# A nanobody against a methionine-rich surface

Methionine, with its flexible, nonpolar side chain, is the signature residue of this site on a putative zinc ribbon domain-containing protein, recurring in both helices and loops. A series of nanobody variants was compared against this surface. Every structure and every effect on binding came from a computational model, and none was measured.

Target sequence: MIFMENFENQKFCQSCAMPMTEELYGTNADGSKNDEYCIYCFKDGEFTSDMTMEEMMNFCIEKMVEVHPEMDKEEASKMMNEVFPMLKRWAKD

Starting nanobody: EVQLVESGGGVVQPGRSLRLSCAASGFTIGYYTMHWVRQAPGKGLEWIGNIFWNGVLNYNPSLKSLVTISRDDSTNTLYLQMNSLRAEDTAIYYCARSSWFSDIRRAGRVNFDSWGKGTLVTVSS

Predicted starting complex, target first:
């Protein structure tokens, strides 16, 4: 395992787990960029939907399968269930 | 059984362009995060950029204007296009794989679980 000295800050949407670059950052109420949530999940200081965590996970799995039709949905679901509870929007602790 | 094989390296003149390939077998590259990394002689590893399962690209800011990463899912192949090559771009270029889920679990710190053997690019001055 090798860590890169120039590779420190991968940003992932804390709502949908989507990897982000600056172009995909959401927006705060004052119009500034938010680097914790993507533009599809967080706009003008508010979440764009009231989906539950389970609903968001299912949506992301369906998109993943659309892009990759050979993907095993059951395997994708296992991976999402490990990650989503850790995201800021969904974490209880 | 997971294998990554880089190709397309060689000796090039400064100012020229070069496209590297990374052929993947034993897994589907579109399900993982795929990276390009390089190591210049006597230097540490330098991360170049990556492509996520959904096609989102992320680049080392110092290299962003010089490189383009792409992926061809039908041939299971990752590409690195490099432009305006300079002597300091001389390095062994590797492709590497990480798991999107593992990367999130590690707060964005990448764990490369598979590597290629690399392809040497020499930019003669």
């Amino acid at each position: 395992m090798i860590f890169m000295e120039n590779f420190e800050n991968q940003k992932f949407c804390q709502s949908c787990a989507m990897p982000m670059t600056e172009e995909l950052y959401g927006t705060n109420a004052d119009g500034s960029k938010n680097d914790e949530y993507c533009i599809y999940c967080f706009k003008d200081g508010e979440f764009t939907s009231d989906m539950t965590m389970e609903e968001m996970m299912n949506f992301c799995i369906e998109k993943m399968v659309e892009v990759h039709p050979e993907m095993d949905k059951e395997e994708a679901s296992k991976m999402m269930n490990e990650v989503f509870p850790m995201l800021k929007r969904w974490a209880k602790d | 059984e997971v294998q990554l094989v880089e190709s397309g390296g060689g000796v090039v003149q400064p100012g020229r362009s070069l496209r590297l390939s990374c052929a993947a077998s034993g897994f589907t590259i579109g399900y993982y995060t795929m990276h390009w990394v390089r190591q210049a002689p006597g230097k540490g590893l330098e991360w170049i950029g990556n492509i996520f399962w959904n096609g989102v690209l992320n680049y080392n800011p110092s290299l962003k204007s010089l490189v383009t990463i792409s992926r061809d899912d039908s041939t299971n192949t990752l590409y690195l296009q490099m432009n305006s090559l300079r002597a300091e771009d001389t390095a062994i270029y590797y492709c590497a794989r990480s798991s999107w889920f593992s990367d999130i679990r590690r707060a964005g710190r990448v764990n490369f679980d598979s590597w290629g053997k690399g392809t040497l690019v020499t930019v003669s001055s």

Residues are numbered sequentially along each chain, without an antibody numbering scheme. At the start, the binder's CDR1 lay against target H68 and M71, CDR2 reached P19 and M64, and CDR3 spanned a surface from F7 to M86. Framework side chains covered target M4. Each trial modified the best design so far, called the reference, and was compared with it.

## Trial 1: F101->N

The CDR3 substitution F101->N was predicted to strengthen binding. Phenylalanine had rested on target M79 and V83, whereas asparagine formed a hydrogen bond to target E82. Binder W100 also exchanged its contact with target F12 for one with M79. A hydrogen-bond donor may have suited the nearby carboxylate while the tryptophan took over the methionine. N101 was carried forward.

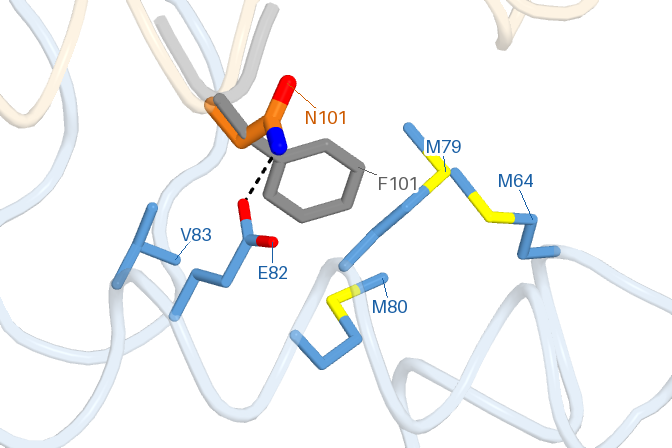
F101->N, with the old side chain in gray, the new one in orange, and target residues including M79, E82 and V83 in blue. The close-ups each come from a single predicted structure, whose polar contacts are dashed; the description keeps to bonds found in a majority of the models.

## Trial 2: N101->D and R105->V

Together, N101->D and R105->V in CDR3 were predicted to weaken binding greatly. N101 had bonded to target E82 and R105 had leaned on target M86, but the variant could not be placed reliably. Adding a negative charge and removing a positive one near E82 may have been unfavorable, although neither effect was isolated.

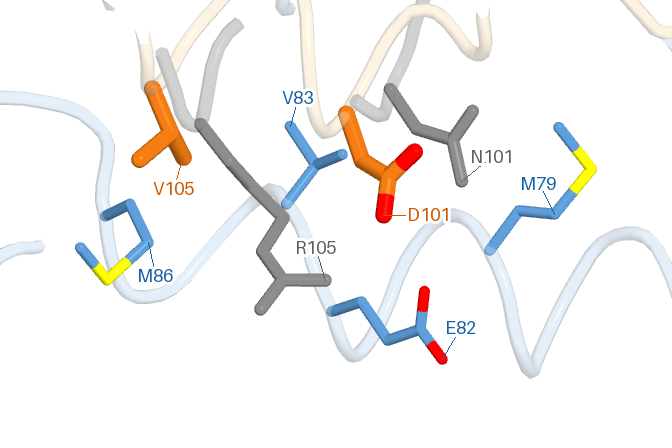
N101->D and R105->V beside target M79, E82, V83 and M86.

## Trial 3: F52->N and N101->D

Pairing F52->N in CDR2 with N101->D weakened predicted binding. F52 had covered target F12 and P19; asparagine kept P19, lost F12 and hydrogen-bonded to Q10. D101 touched target M86 and lacked the bond to E82, as expected when a donor becomes a second carboxylate. The binder also shifted, so the loss could not be assigned to either position.

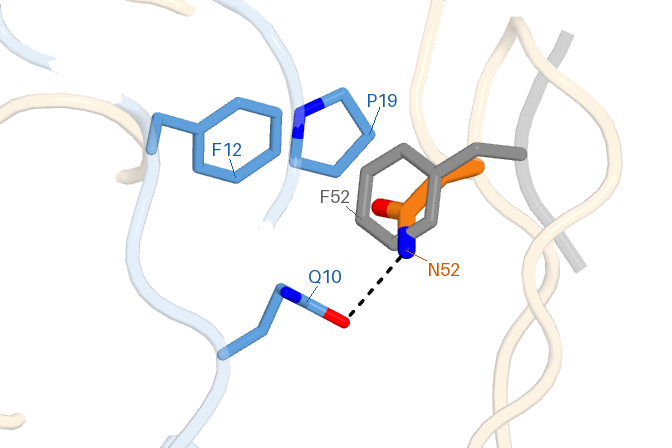
F52->N with target Q10, F12 and P19.

## Trial 4: F52->Y and G108->K

F52->Y with G108->K in CDR3 was predicted to weaken binding severely. In the reference, F52 met target F12 and P19, and G108 shared a backbone hydrogen bond with target Q10. No dependable arrangement emerged for the variant. Either the added hydroxyl or the long lysine could have crowded this region.

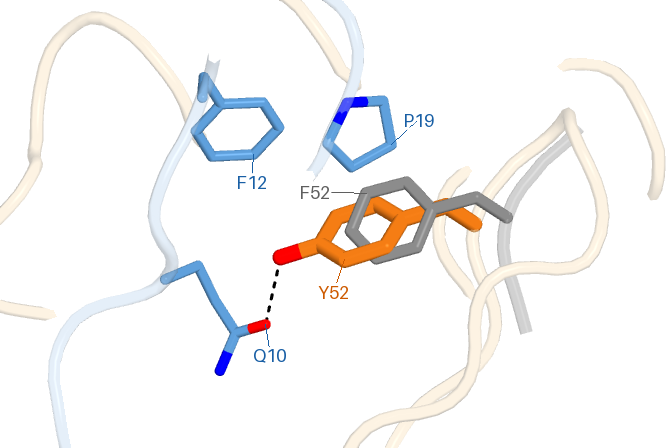
F52->Y near target Q10, F12 and P19.

## Trial 5: N54->Y

Predicted binding weakened sharply with N54->Y in CDR2. The asparagine had only grazed target V67, yet the tyrosine variant had no well-defined placement. So slight a contact did not explain the loss; the loop may have lacked room for a ring.

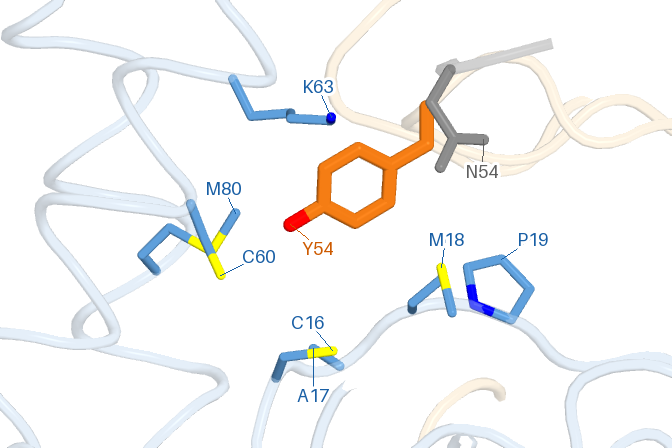
N54->Y among target residues including A17, M18, P19 and K63.

## Trial 6: W53->D and L57->H

The CDR2 pair W53->D and L57->H was predicted to weaken binding substantially. W53 had nestled against target K63, M64, V67 and M80, with its backbone bonded to H68, while L57 had no consistent partner. The variant's position was uncertain. Putting a small anion in a largely nonpolar patch seemed the likelier cause, but was not tested alone.

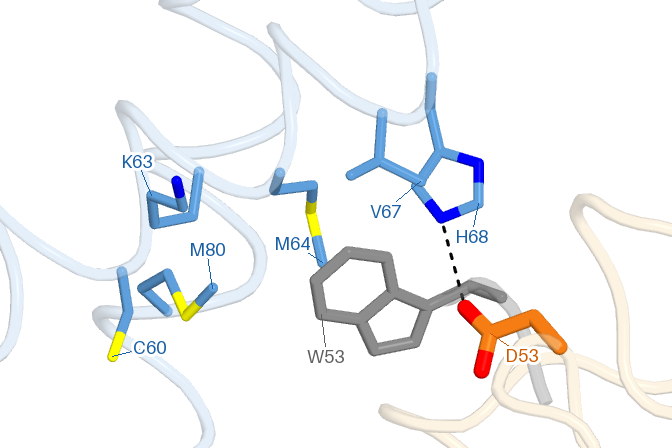
W53->D with target residues including K63, M64, V67, H68 and M80.

## Trial 7: F52->L

On its own, F52->L greatly weakened modelled binding. Leucine still reached target F12 and P19 and added Q10, but the binder moved. Binder W53 lost target K63, binder N58 lost target T21, and binder G108 lost its backbone bond to Q10. The flat phenyl ring may have set the binder's orientation in a way that a branched side chain could not.

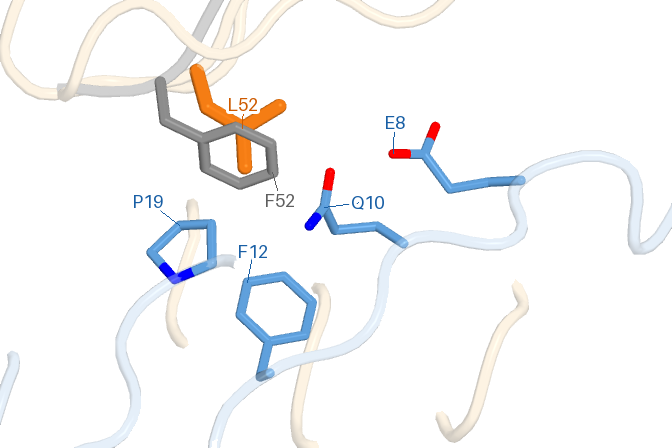
F52->L beside target E8, Q10, F12 and P19.

## Trial 8: N50->Y and F112->M

N50->Y in CDR2 and F112->M in CDR3 were jointly predicted to strengthen binding. N50 had scarcely reached target Q10, whereas the longer tyrosine lay against it and formed a hydrogen bond. Binder N58 also gained a bond to Q10. M112 retained the contact with target M4, now joined by binder W115. Either region could have supplied the gain, and both substitutions entered the reference.

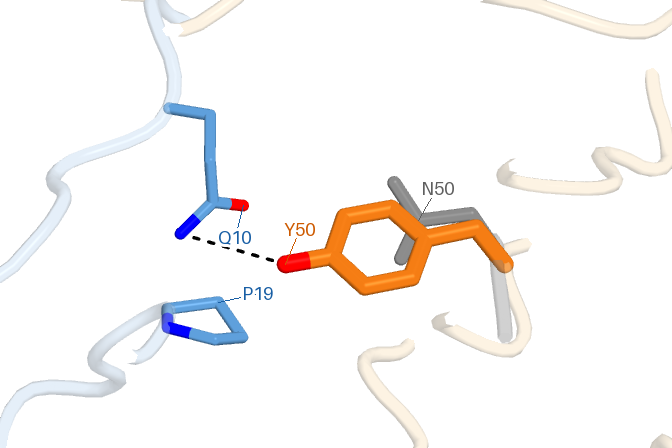
N50->Y with target Q10 and P19.

## Trial 9: Y31->H

In CDR1, Y31->H strengthened predicted binding. Tyrosine had lain against target H68 and M71. Histidine preserved both contacts and added packing and a hydrogen bond with target E70. Its compact ring probably placed a donor within better reach of the glutamate. H31 was kept, although binder R105 traded its salt bridge with target E82 for simple packing.

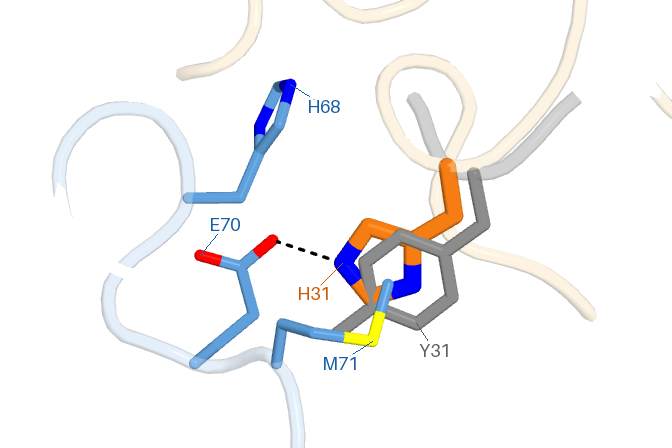
Y31->H beside target H68, E70 and M71.

## Trial 10: I104->P and G108->Y

The CDR3 substitutions I104->P and G108->Y were predicted to weaken binding markedly. I104 had bridged target F12, A17 and V83, of which proline kept only F12. Y108 met target F3 in place of the backbone bond to Q10. The binder shifted, and its W100 left target M64. Either substitution could have reshaped the loop, since both restrict backbone freedom.

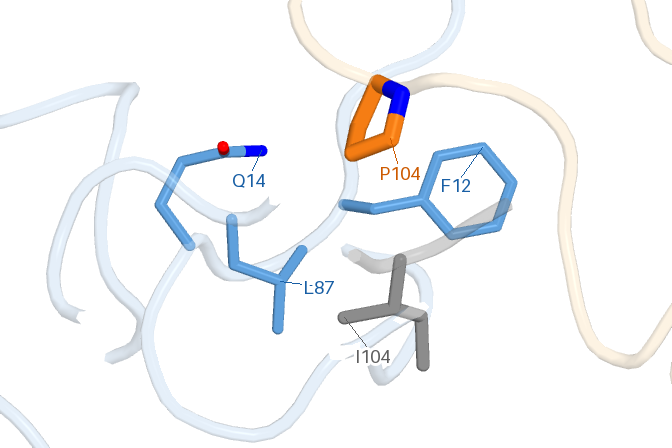
I104->P near target F12, Q14 and L87, with the old binder laid onto the new pose.

## Trial 11: A107->W and G108->Y

Combining A107->W with G108->Y made predicted binding far weaker. A107 had brushed target N9 and Q10, and G108 had bonded to the Q10 backbone. With two large rings there, no credible complex was obtained. This stretch of CDR3 may have run too close to the target to accept such bulk.

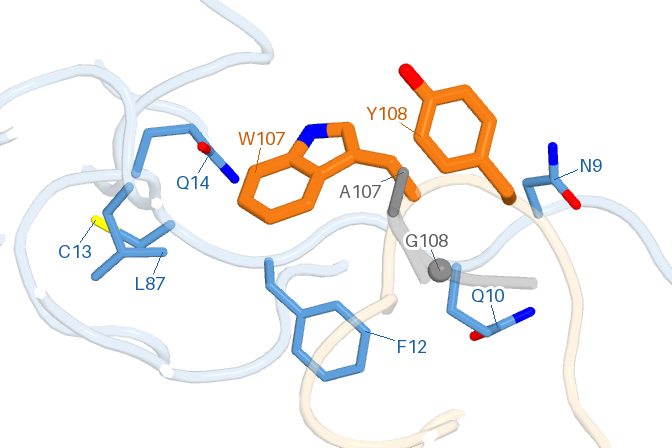
A107->W and G108->Y near target N9, Q10 and F12, with the variant laid onto the earlier design's pose.

## Trial 12: R105->V

R105->V alone left predicted binding essentially unchanged. Arginine had touched target E82, V83 and M86; valine kept only V83, which binder W100 now also reached. The arginine thus appeared dispensable, pointing to N101->D or the combination in trial 2, although that trial used an earlier reference. R105 was retained.

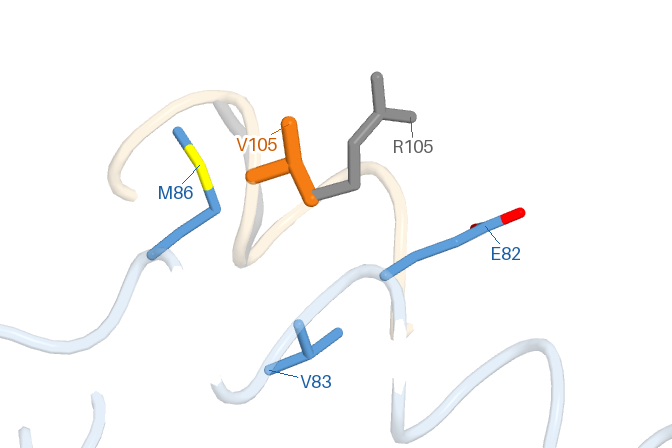
R105->V with target E82, V83 and M86.

## Trial 13: N111->I

N111->I in CDR3 was predicted to weaken binding greatly. Asparagine had made marginal contact with target M1, and isoleucine found no lasting partner. Binder W53 lost target M80, while binder D103 gained target F12. These modest changes did not account for the size of the effect.

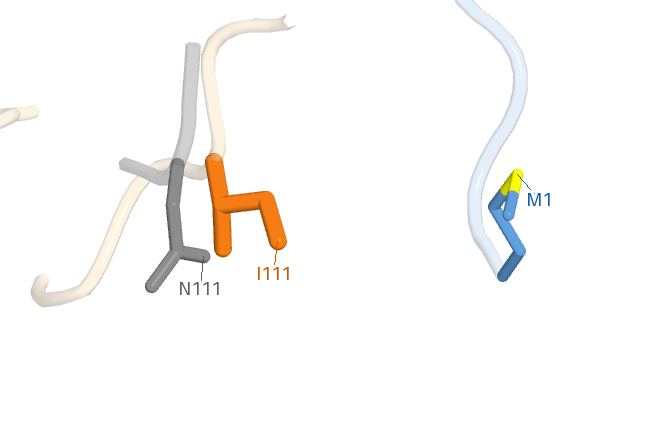
N111->I beside target M1.

## Trial 14: D103->I and A107->G

With D103->I and A107->G in CDR3, computed binding weakened steeply. D103 had only skimmed target F12, whereas isoleucine pressed against F7 and F12. G107 gave up alanine's faint contacts with target N9 and Q10. Elsewhere, binder H31 and L45 lost their hydrogen bonds to target E70 and E5, respectively, and binder F52 lost F12. These losses may have outweighed the new packing.

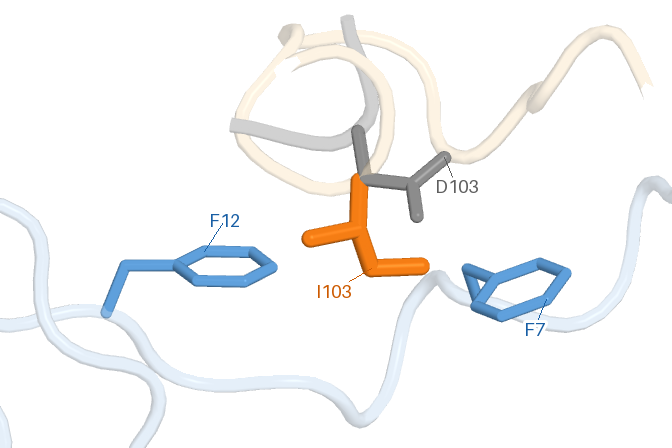
D103->I with target F7 and F12.

## Trial 15: D103->I

D103->I alone was also predicted to weaken binding greatly, so the preceding loss did not require A107->G. Isoleucine again engaged target F7 and F12, while binder F52 again lost F12 and binder L45 its backbone bond to target E5. The new nonpolar side chain apparently made its contacts at the expense of existing ones.

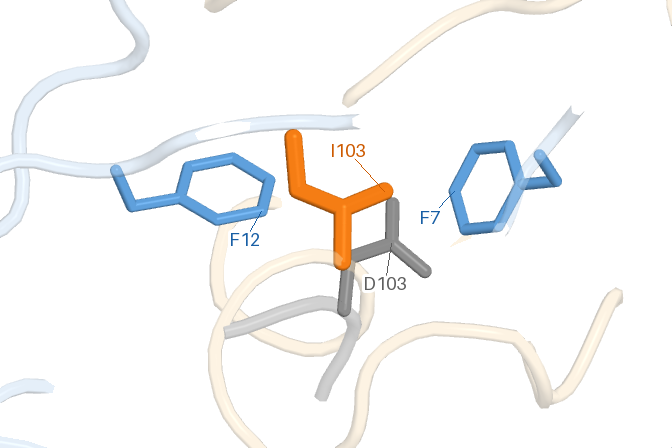
D103->I beside target F7 and F12.

## Trial 16: H31->R

H31->R in CDR1 substantially weakened predicted binding. Arginine kept target M71 and formed a salt bridge with E75, but gave up histidine's contacts with H68 and E70. Since tyrosine had also reached H68, a ring close to that residue seemed more useful than a charge pair farther along the target.

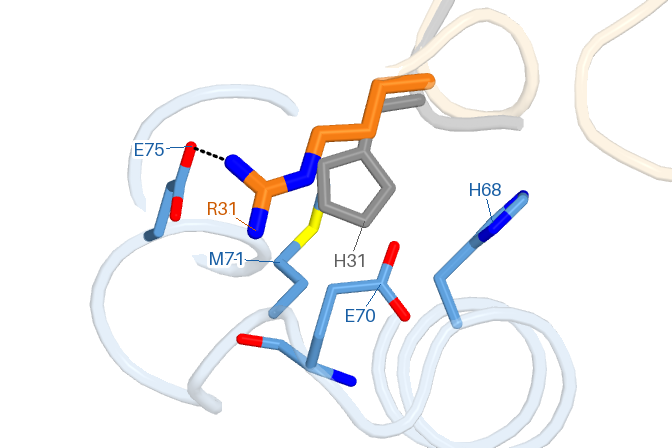
H31->R with target H68, E70, M71 and E75.

## Trial 17: W100->N

The CDR3 substitution W100->N was predicted to weaken binding severely. The indole had sat among target M64, M79 and M80, and without it the binder had no reliable position. Methionines mold well around aromatic faces, and a small polar amide probably could not fill the same space.

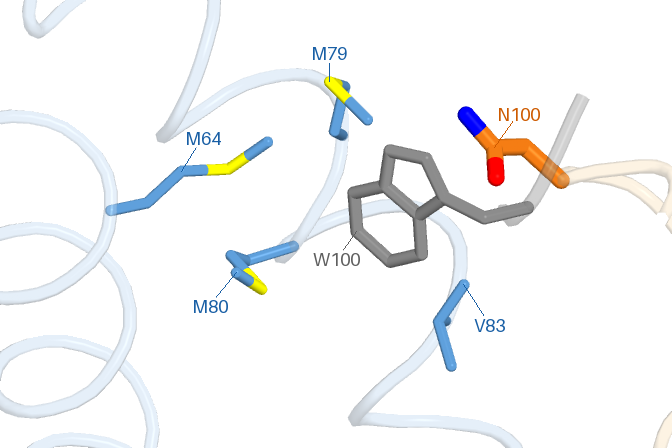
W100->N among target M64, M79, M80 and V83.

## Trial 18: G30->S

Modelled binding became much weaker with G30->S in CDR1. Serine preserved glycine's backbone bond to target H68 and added hydrogen bonds to H68 and E70. However, binder H31 lost its packing against E70, and binder L45 its packing against target M4. The contacts explained the result poorly; the loop may have needed a backbone shape most accessible to glycine.

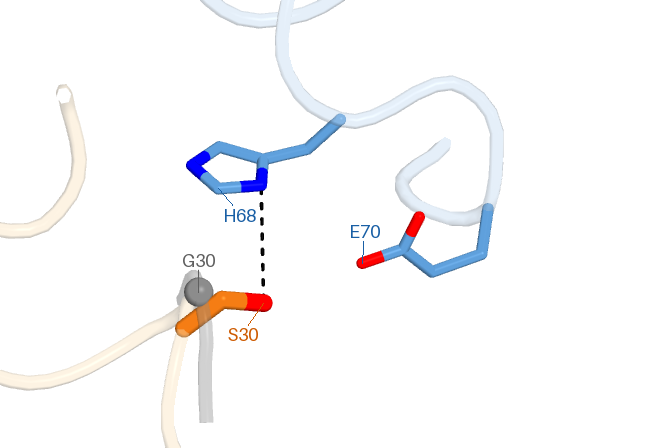
G30->S beside target H68 and E70.

## Trial 19: G30->W

G30->W was predicted to weaken binding sharply. Tryptophan settled on target H68 and M71, but the backbone bond to H68 disappeared, and binder H31 lost its hold on H68 and E70. The indole seemed to displace its neighbor. Together with the serine result, this suggested a preference for glycine itself.

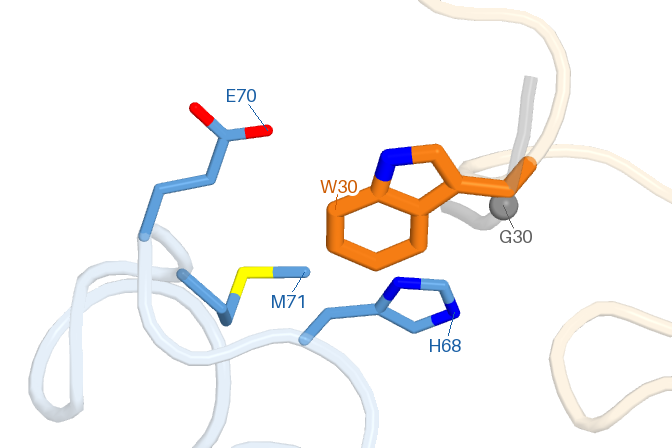
G30->W with target H68, E70 and M71.

## The best design and what the target favored

The best design was the variant from trial 9, carrying Y31->H, N50->Y, F101->N and F112->M. It was predicted to bind far more strongly than the start, with a confidently modelled interface.

Final nanobody: EVQLVESGGGVVQPGRSLRLSCAASGFTIGHYTMHWVRQAPGKGLEWIGYIFWNGVLNYNPSLKSLVTISRDDSTNTLYLQMNSLRAEDTAIYYCARSSWNSDIRRAGRVNMDSWGKGTLVTVSS

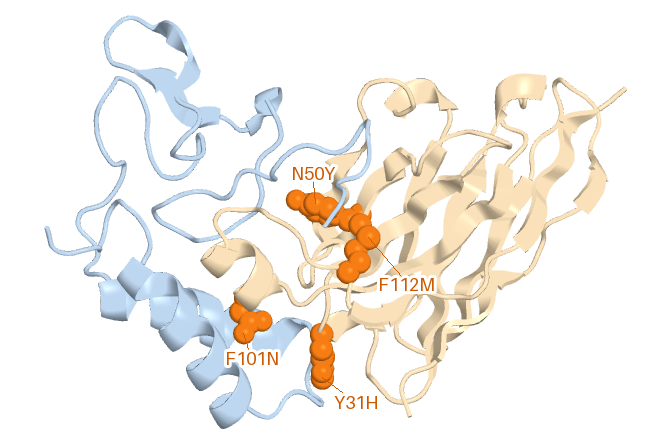
The whole final complex, with the target in pale blue, the binder in pale orange and the side chains that differ from the start as orange spheres.

The predictions favored an aromatic core, with binder W100 among target M64, M79 and M80, and binder F52 against target F12 and P19. Binder W53 and I104 extended this nonpolar surface, although each was changed only in a pair. Binder V37, L45 and M112 covered target M4.

Around that core, the predictions favored neutral hydrogen-bonding side chains: binder H31 for target E70, N101 for target E82 and, in combination with M112, Y50 for target Q10. Glycine was preferred at binder position 30 and possibly at 108, where the backbone made the bonds. Position 105 accepted either arginine or valine.

The predictions argued against leucine at binder position 52, tyrosine at 54, isoleucine at 103 or 111, bulk at 107 and 108 together, and probably an acid facing target E82. They also disfavored new contacts that displaced the packing of binder H31 against target H68 and E70, even when these included a hydrogen bond or a salt bridge.